# Side-chain replacements in a minibinder against a UspA domain-containing protein

The target was a UspA domain-containing protein.

Target sequence: MTTGNEPNLNEGSPRLTTFVVGVDVSPESLYSLDLAAAIGAPHDVKLVVVHVRTHPGSLGFTPGAAGEYEKSMHEVDDLVHVEVSKRLADYSGESTVVMRDGHVGHELLDVAEEVDADLVIIGHRSHGPVRDAILGSAAASTVHHSHRSVLVAIPPRVGD

Starting binder sequence: MVEIYVEPNNEKITLEEFLKLLKTAKDGEYIAKFRRKDYEQILRFIAKGKGVYGISNEKEKIN

A model of the two together, with the target as the first chain:
Amino acid sequence: MTTGNEPNLNEGSPRLTTFVVGVDVSPESLYSLDLAAAIGAPHDVKLVVVHVRTHPGSLGFTPGAAGEYEKSMHEVDDLVHVEVSKRLADYSGESTVVMRDGHVGHELLDVAEEVDADLVIIGHRSHGPVRDAILGSAAASTVHHSHRSVLVAIPPRVGD
Amino acid sequence: MVEIYVEPNNEKITLEEFLKLLKTAKDGEYIAKFRRKDYEQILRFIAKGKGVYGISNEKEKIN
């Protein structure tokens, strides 16, 4: 016999498969979004698209540099929204865009934990063998510290 | 309707099985084919340690 205290459940509340996708405006990160949508669309995967703003470090010490920094951040945020909206225009599942500040790998994994992601997808530009390509980039950090599946998307090379 | 085929196993698998494969794959090279009505997306990836690295992704028209 229960105490009559039934959890507020919604019909076996189906947990949607959820991907966290790291993006900036680079071709490789936008390619990772295309791949995430391609994998997720027929399965109603929820896409949580994360853009992590990095700080300028010491570059803000010049007169007027703070204004240029802020303008650049707004431009990147706007570009991310535009590009995500374009690439997900035909996406059948749920999607959202999350803006974070800080270290890319840490913020991606924090979001992944918050949403209980089934996959983390991040883009990477490679100039050599895959073993060399998993270097000290945000992708490498994410792979190293994640207990969740991570797919590193490397777009086809253009040119040589 | 996307059908997922992964070589060398050469079997149709579910999304859940694919996600598990990304996490548990033995080191090696794999080909995942995401077959749609109009085209097939072919992802080649390398599993090494904890990491899975998509090293190419090609789209081929079906017709």

All structures and binding changes described here were predicted by computation, not observed in experiments.

## Binder helix 1 and strand 5

Trial 1. When L15F/G54A was introduced into the starting design, predicted binding improved. In binder helix 1, L15 had touched only target H43, whereas F15 also reached target T17, F19, I39 and V45, a largely nonpolar patch suited to an aromatic ring. In strand 5, A54 kept glycine's backbone hydrogen bonds to target V152 and I154 and added packing against L151. Binder F34 lost contact with target I39, and binder N57 with target Y31. Either replacement could have supplied the gain, and both entered the parent sequence, the best design so far.

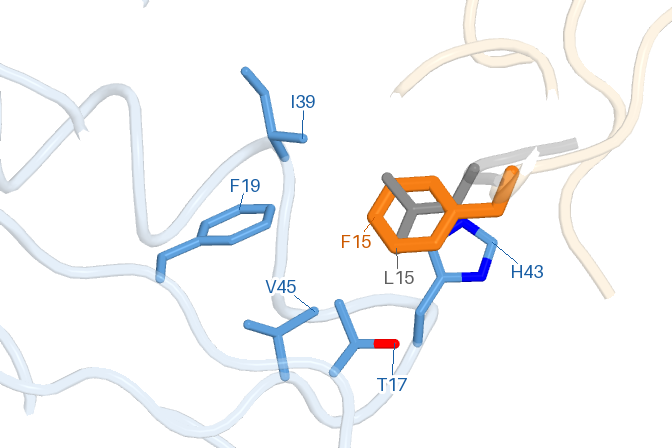
L15F, with the old side chain in gray, the new one in orange and target T17, F19, I39, H43 and V45 in blue. In every panel, a dashed line is a polar contact in that particular model; the discussion ignores those that don't recur across predictions.

Trial 2. The predicted outcome of L21F/I55Y for target engagement was essentially no change. Helix position 21 made no steady target contact as either residue. Binder I55 had grazed target V130 and I154, and Y55 grazed only I154, while binder L43 gained contact with target L35. The rings apparently found little to rest against, and neither was kept.

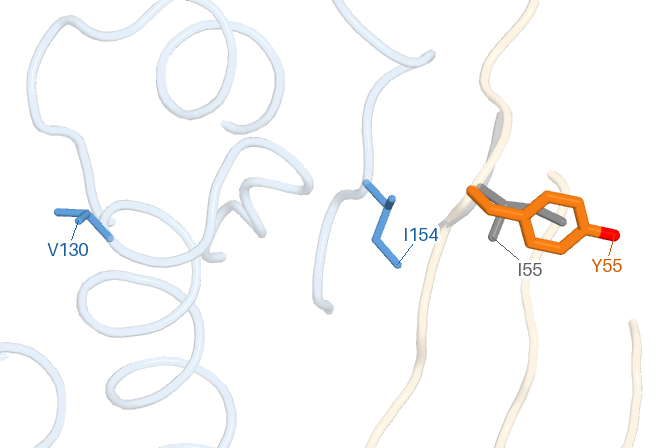
I55Y beside target V130 and I154.

Trial 3. The F15N/N57M variant was predicted to bind far less tightly than the parent sequence. Binder F15 had occupied the patch around target F19 and I39, and N57, on strand 5, had rested against target L35. The variant could not be placed reliably, so its contacts were unknown. A small polar amide was plausibly a poor substitute for the ring, though N57M may have contributed.

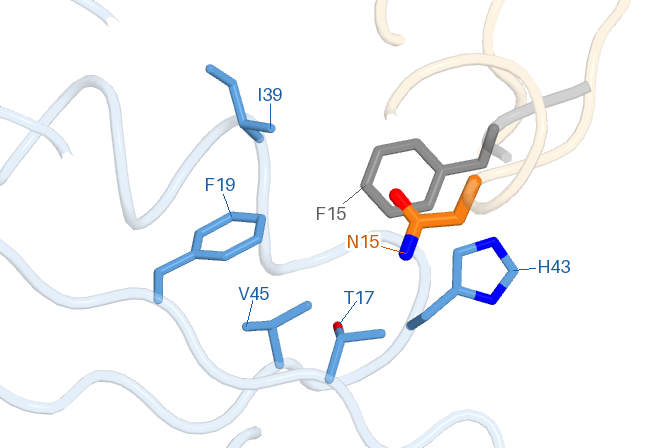
F15N with target T17, F19, I39, H43 and V45.

Trial 4. When F15N/K23L/Q41M/Y53W was introduced into the parent sequence, modelled binding weakened sharply. Besides removing F15, this changed binder K23, at the edge of target H147 and S149; Q41, on strand 4 against target A38; and Y53, on strand 5 against target L135, V152 and I154. No dependable pose emerged. Tryptophan may have crowded that nonpolar surface, but F15N was an equally available explanation.

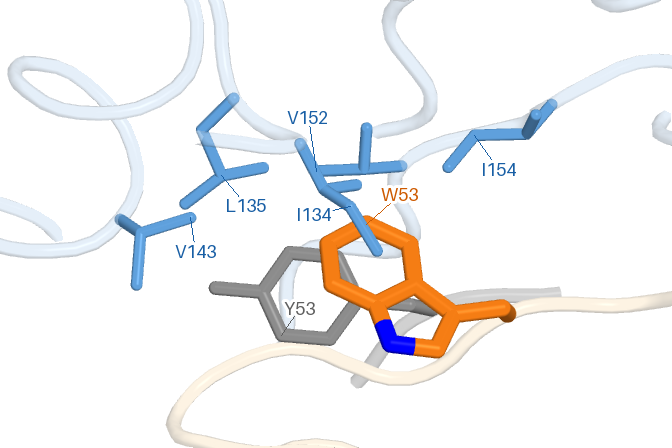
Y53W among target I134, L135, V143, V152 and I154.

Trial 5. The computed outcome of F15L/R36Y/K50F/A54W was a large loss of binding. Binder R36 had grazed target A38 and P42, and loop residue K50 had hydrogen-bonded to the backbone of target H144. The new contacts could not be assigned. Since the starting design had docked with L15, that reversal seemed an incomplete explanation. Tryptophan may have been too bulky at position 54, where the two backbones paired.

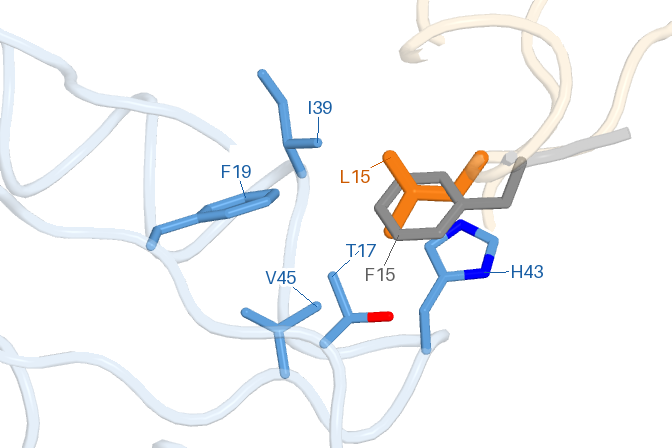
F15L facing target T17, F19, I39, H43 and V45.

Trial 6. The L19H/A54V variant was expected to bind much more weakly than the parent sequence. Binder L19 had lain against target F19, and binder A54 against target L151. Although F15 remained, the variant had no trustworthy placement. Histidine may have been too polar for the helix contact, or branched valine too wide for the space beside the paired strands.

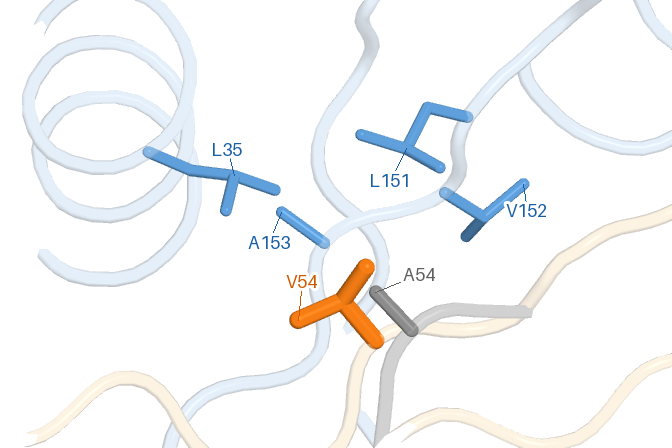
A54V near target L35, L151, V152 and A153.

## The helix face toward target F19 and L119

Trial 7. With L19E/L22V in the parent sequence, predicted binding fell steeply. These binder leucines had covered target F19 and L119, respectively, and the position of the altered helix was uncertain. Burying a glutamate is generally costly, and the shorter valine may have fallen short of its partner, but the effects were not separated.

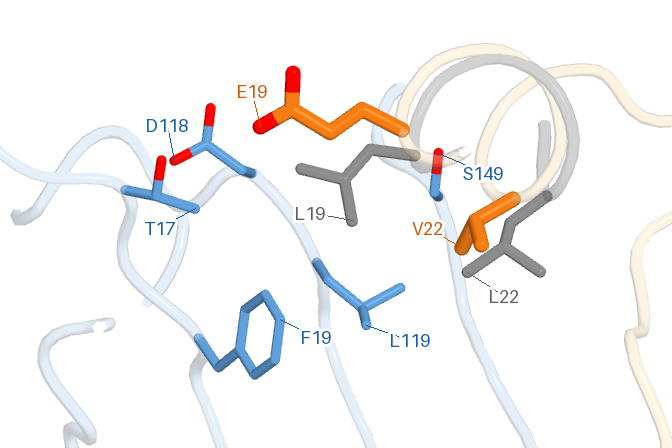
L19E/L22V laid onto the parent's pose, with target F19, D118, L119 and S149.

Trial 8. For F15T/Q41W, the predicted outcome was a large loss of target engagement. No reliable model showed what replaced the contacts of binder F15 with its patch or binder Q41 with target A38. Threonine, which is small and a poor helix former, probably could not cover the same surface as phenylalanine. The bulky tryptophan may have added a penalty.

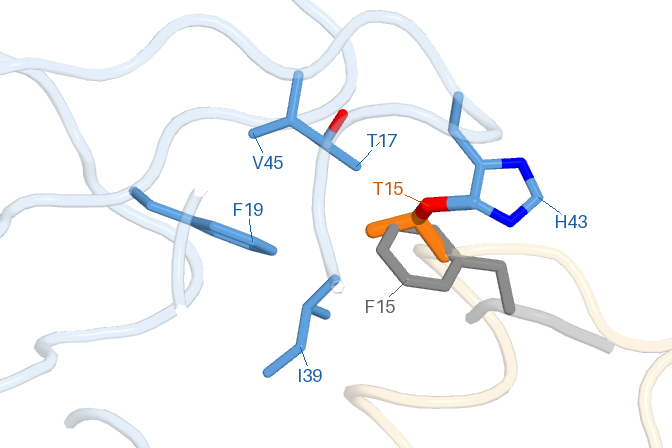
F15T alongside target T17, F19, I39, H43 and V45.

Trial 9. The F15L/L19I/T24E/Y53E variant was computed to bind far less tightly than the parent sequence. Binder T24 had made no steady target contact, but the other replacements all altered nonpolar packing, and the bound arrangement was unresolved. Reshaping the helix face over target F19 and putting a charge near target L135, V152 and I154 were both plausible causes.

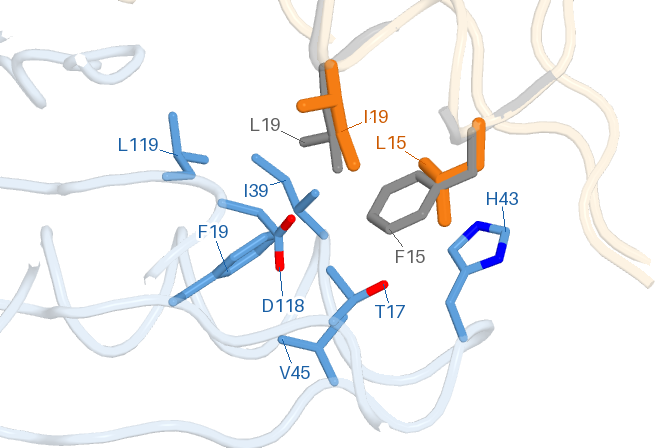
F15L/L19I overlaid on the parent's pose, with target F19, I39, H43, V45 and L119.

Trial 10. When F15S/Q41L was introduced, modelled binding became much weaker. Binder S15 touched only target L16, giving up the whole patch that F15 had covered, while L41 kept glutamine's contact with target A38. Binder L19 shifted from target F19 to L16, and binder K50 lost its hydrogen bond to target H144. Binder N57 gained one to target Y31. The pattern suggested that the helix had slipped without its aromatic anchor, although F15S was not tested alone.

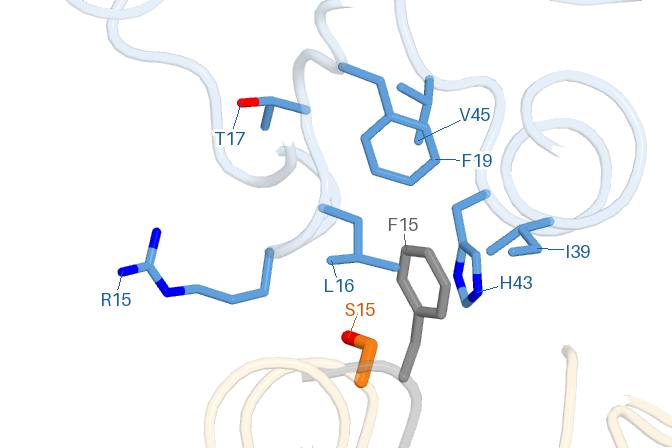
F15S with target L16, T17, F19, I39, H43 and V45.

## The interface core and its flanking loops

Trial 11. The expected outcome of K23P/Y53M was a large drop in binding. Binder K23 had only brushed target H147 and S149, whereas Y53 had sat against target L135, V152 and I154. The variant's contacts remained uncertain. Proline, lacking a backbone amide hydrogen, may have distorted helix 1, and flexible methionine may have packed less well than tyrosine.

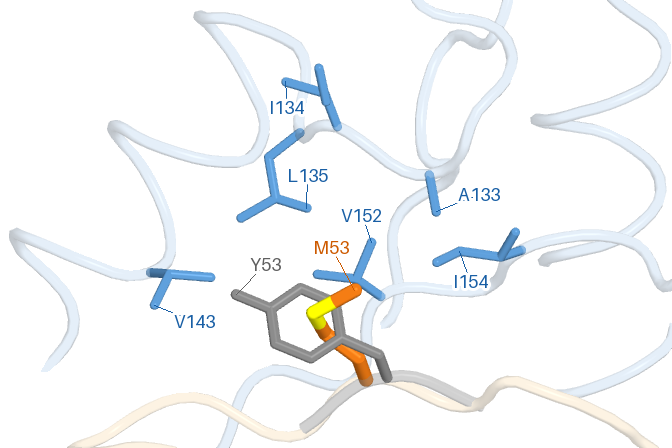
Y53M next to target L135, V143, V152 and I154.

Trial 12. The V2N/F15Y/F18M/K50L variant had far weaker predicted binding than the parent sequence. Binder V2 had touched target P42, F18 had grazed target I39, and K50 had donated a hydrogen bond to target H144 that a leucine side chain could not. No convincing pose was found. The hydroxyl of Y15 may have suited the nonpolar patch poorly, but the accompanying replacements left that open.

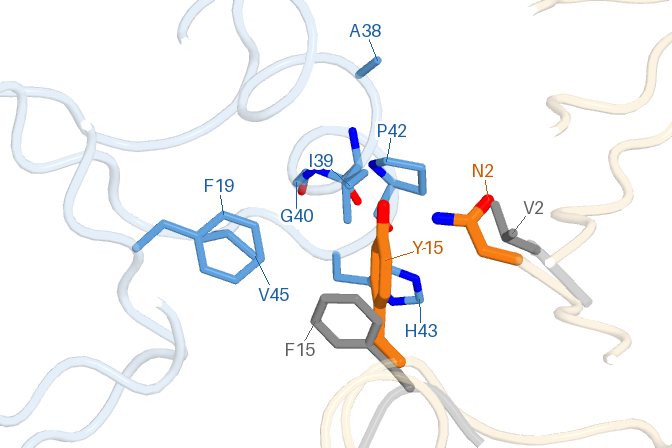
F15Y/V2N placed on the parent's pose, with target F19, I39, P42, H43 and V45.

Trial 13. Introducing F15Q/L22Q/R36I/V52F greatly weakened computed binding. Binder R36 had been peripheral, whereas V52 had packed against target L151 and paired with the backbone of target V152. The new interface could not be defined. Glutamines at binder positions 15 and 22 probably made the helix face too polar, and F52 may have crowded the strand pairing.

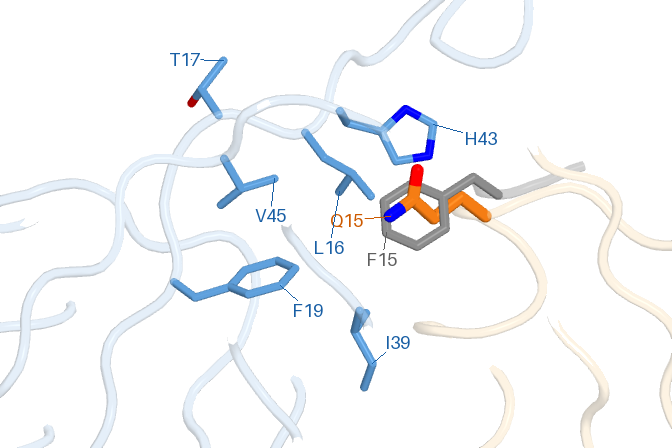
F15Q near target T17, F19, I39, H43 and V45.

Trial 14. The predicted outcome of F15M/I55Y for target engagement was a loss. Binder M15 retained target I39 and H43 but gave up T17, F19 and V45. Binder Y55 settled against target V130, which I55 had only grazed. Binder E29 also gained a salt bridge to target R131, and binder F34 and L43 met target I39 and L35, respectively. These additions apparently did not offset methionine's partial coverage of the patch. The parent sequence remained that of trial 1.

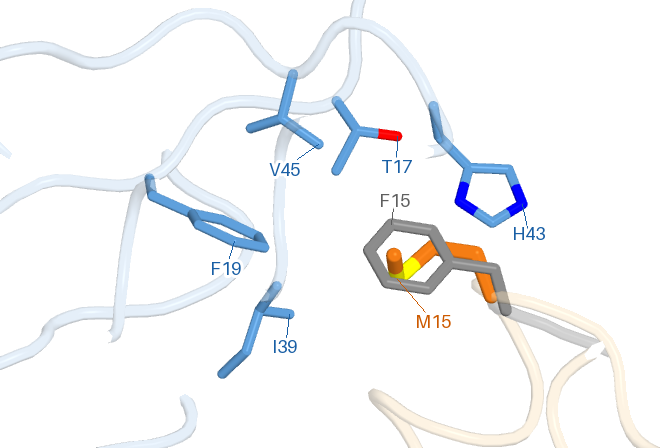
F15M beside target T17, F19, I39, H43 and V45.

Trial 15. The I4T/K23P/K50N/I55R variant was predicted to bind much less tightly than the parent sequence. Binder I4, K23 and I55 had made only glancing contacts, near target H43, H147 and V130, respectively, and the variant could not be positioned with confidence. Proline in the helix was again a suspect, as was an N50 perhaps too short to reach the backbone of target H144.

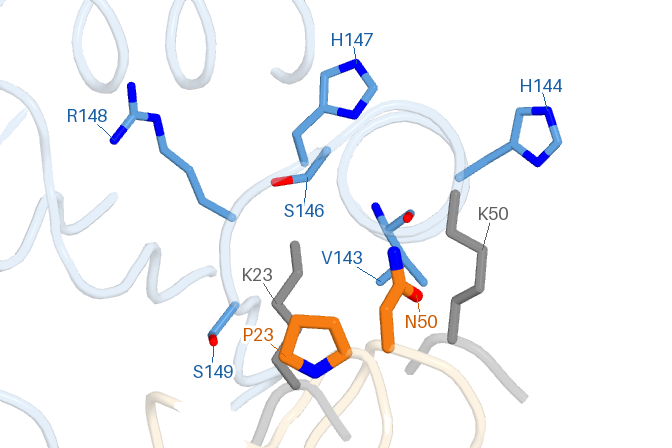
K50N/K23P laid onto the parent's pose, with target H144, S146, H147 and S149.

Trial 16. When V2S/R36I/K37E/I55Y was introduced into the parent sequence, predicted binding improved. Binder S2 exchanged valine's packing against target P42 for a hydrogen bond to target H43. On strand 3, I36 packed against target P42, which arginine had only skimmed, plausibly a better match for the nonpolar proline ring. Binder Y55 rested on target V130, while loop position 37 had no steady contact before or after. Binder M1 gained a backbone hydrogen bond with target P42, and binder I46 met target R131. No single replacement could be credited, and all four were carried forward.

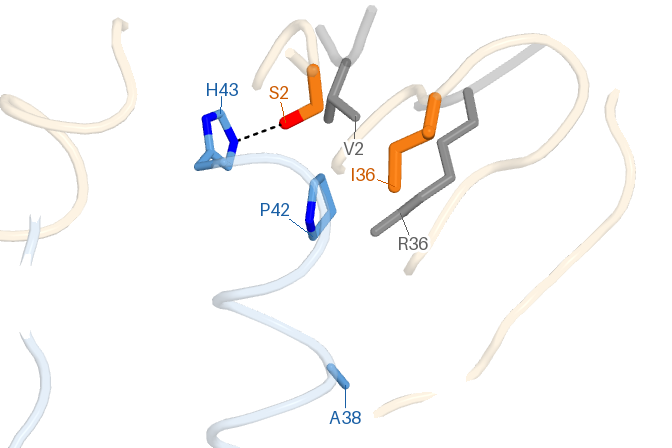
V2S/R36I with target A38, P42 and H43.

## The whole interface

The best design was that of trial 16, carrying V2S/L15F/R36I/K37E/G54A/I55Y. It was predicted to bind far better than the starting design, with moderate confidence in the modelled interface.

Final binder sequence: MSEIYVEPNNEKITFEEFLKLLKTAKDGEYIAKFRIEDYEQILRFIAKGKGVYAYSNEKEKIN

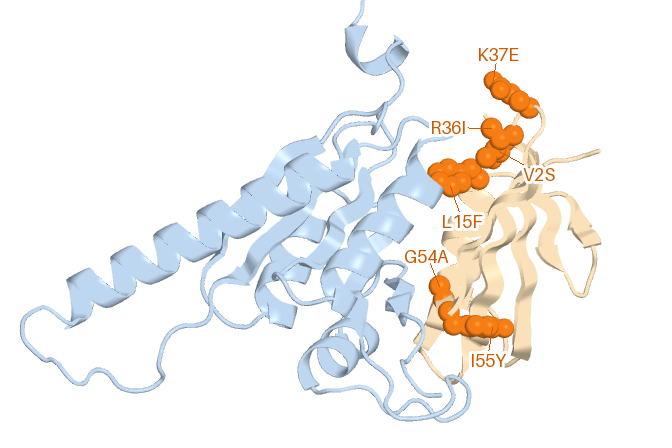
The final complex, with the target in pale blue, the binder in pale orange and side chains that differ from the start as orange spheres.

The predictions favored a nonpolar face on binder helix 1: phenylalanine at 15 against target F19, I39, H43 and V45, and leucines at 19 and 22 over target F19 and L119. They also favored backbone pairing of binder strand 5 with target V152 and I154, with valine at 52, tyrosine at 53 and a small alanine at 54.

Around this core, the preferred design offered S2 to target H43, I36 to target P42 and Y55 to target V130. Binder E29 formed a salt bridge with target R131, and binder K23, Q41 and K48 hydrogen-bonded to the target backbone.

The predictions disfavored variants with smaller or more polar residues at 15, polar residues at 19 or 22, proline at 23, added bulk at 52 or 54, or replacements of K50 or Y53. Because every trial combined replacements, these preferences remained inferences about individual positions.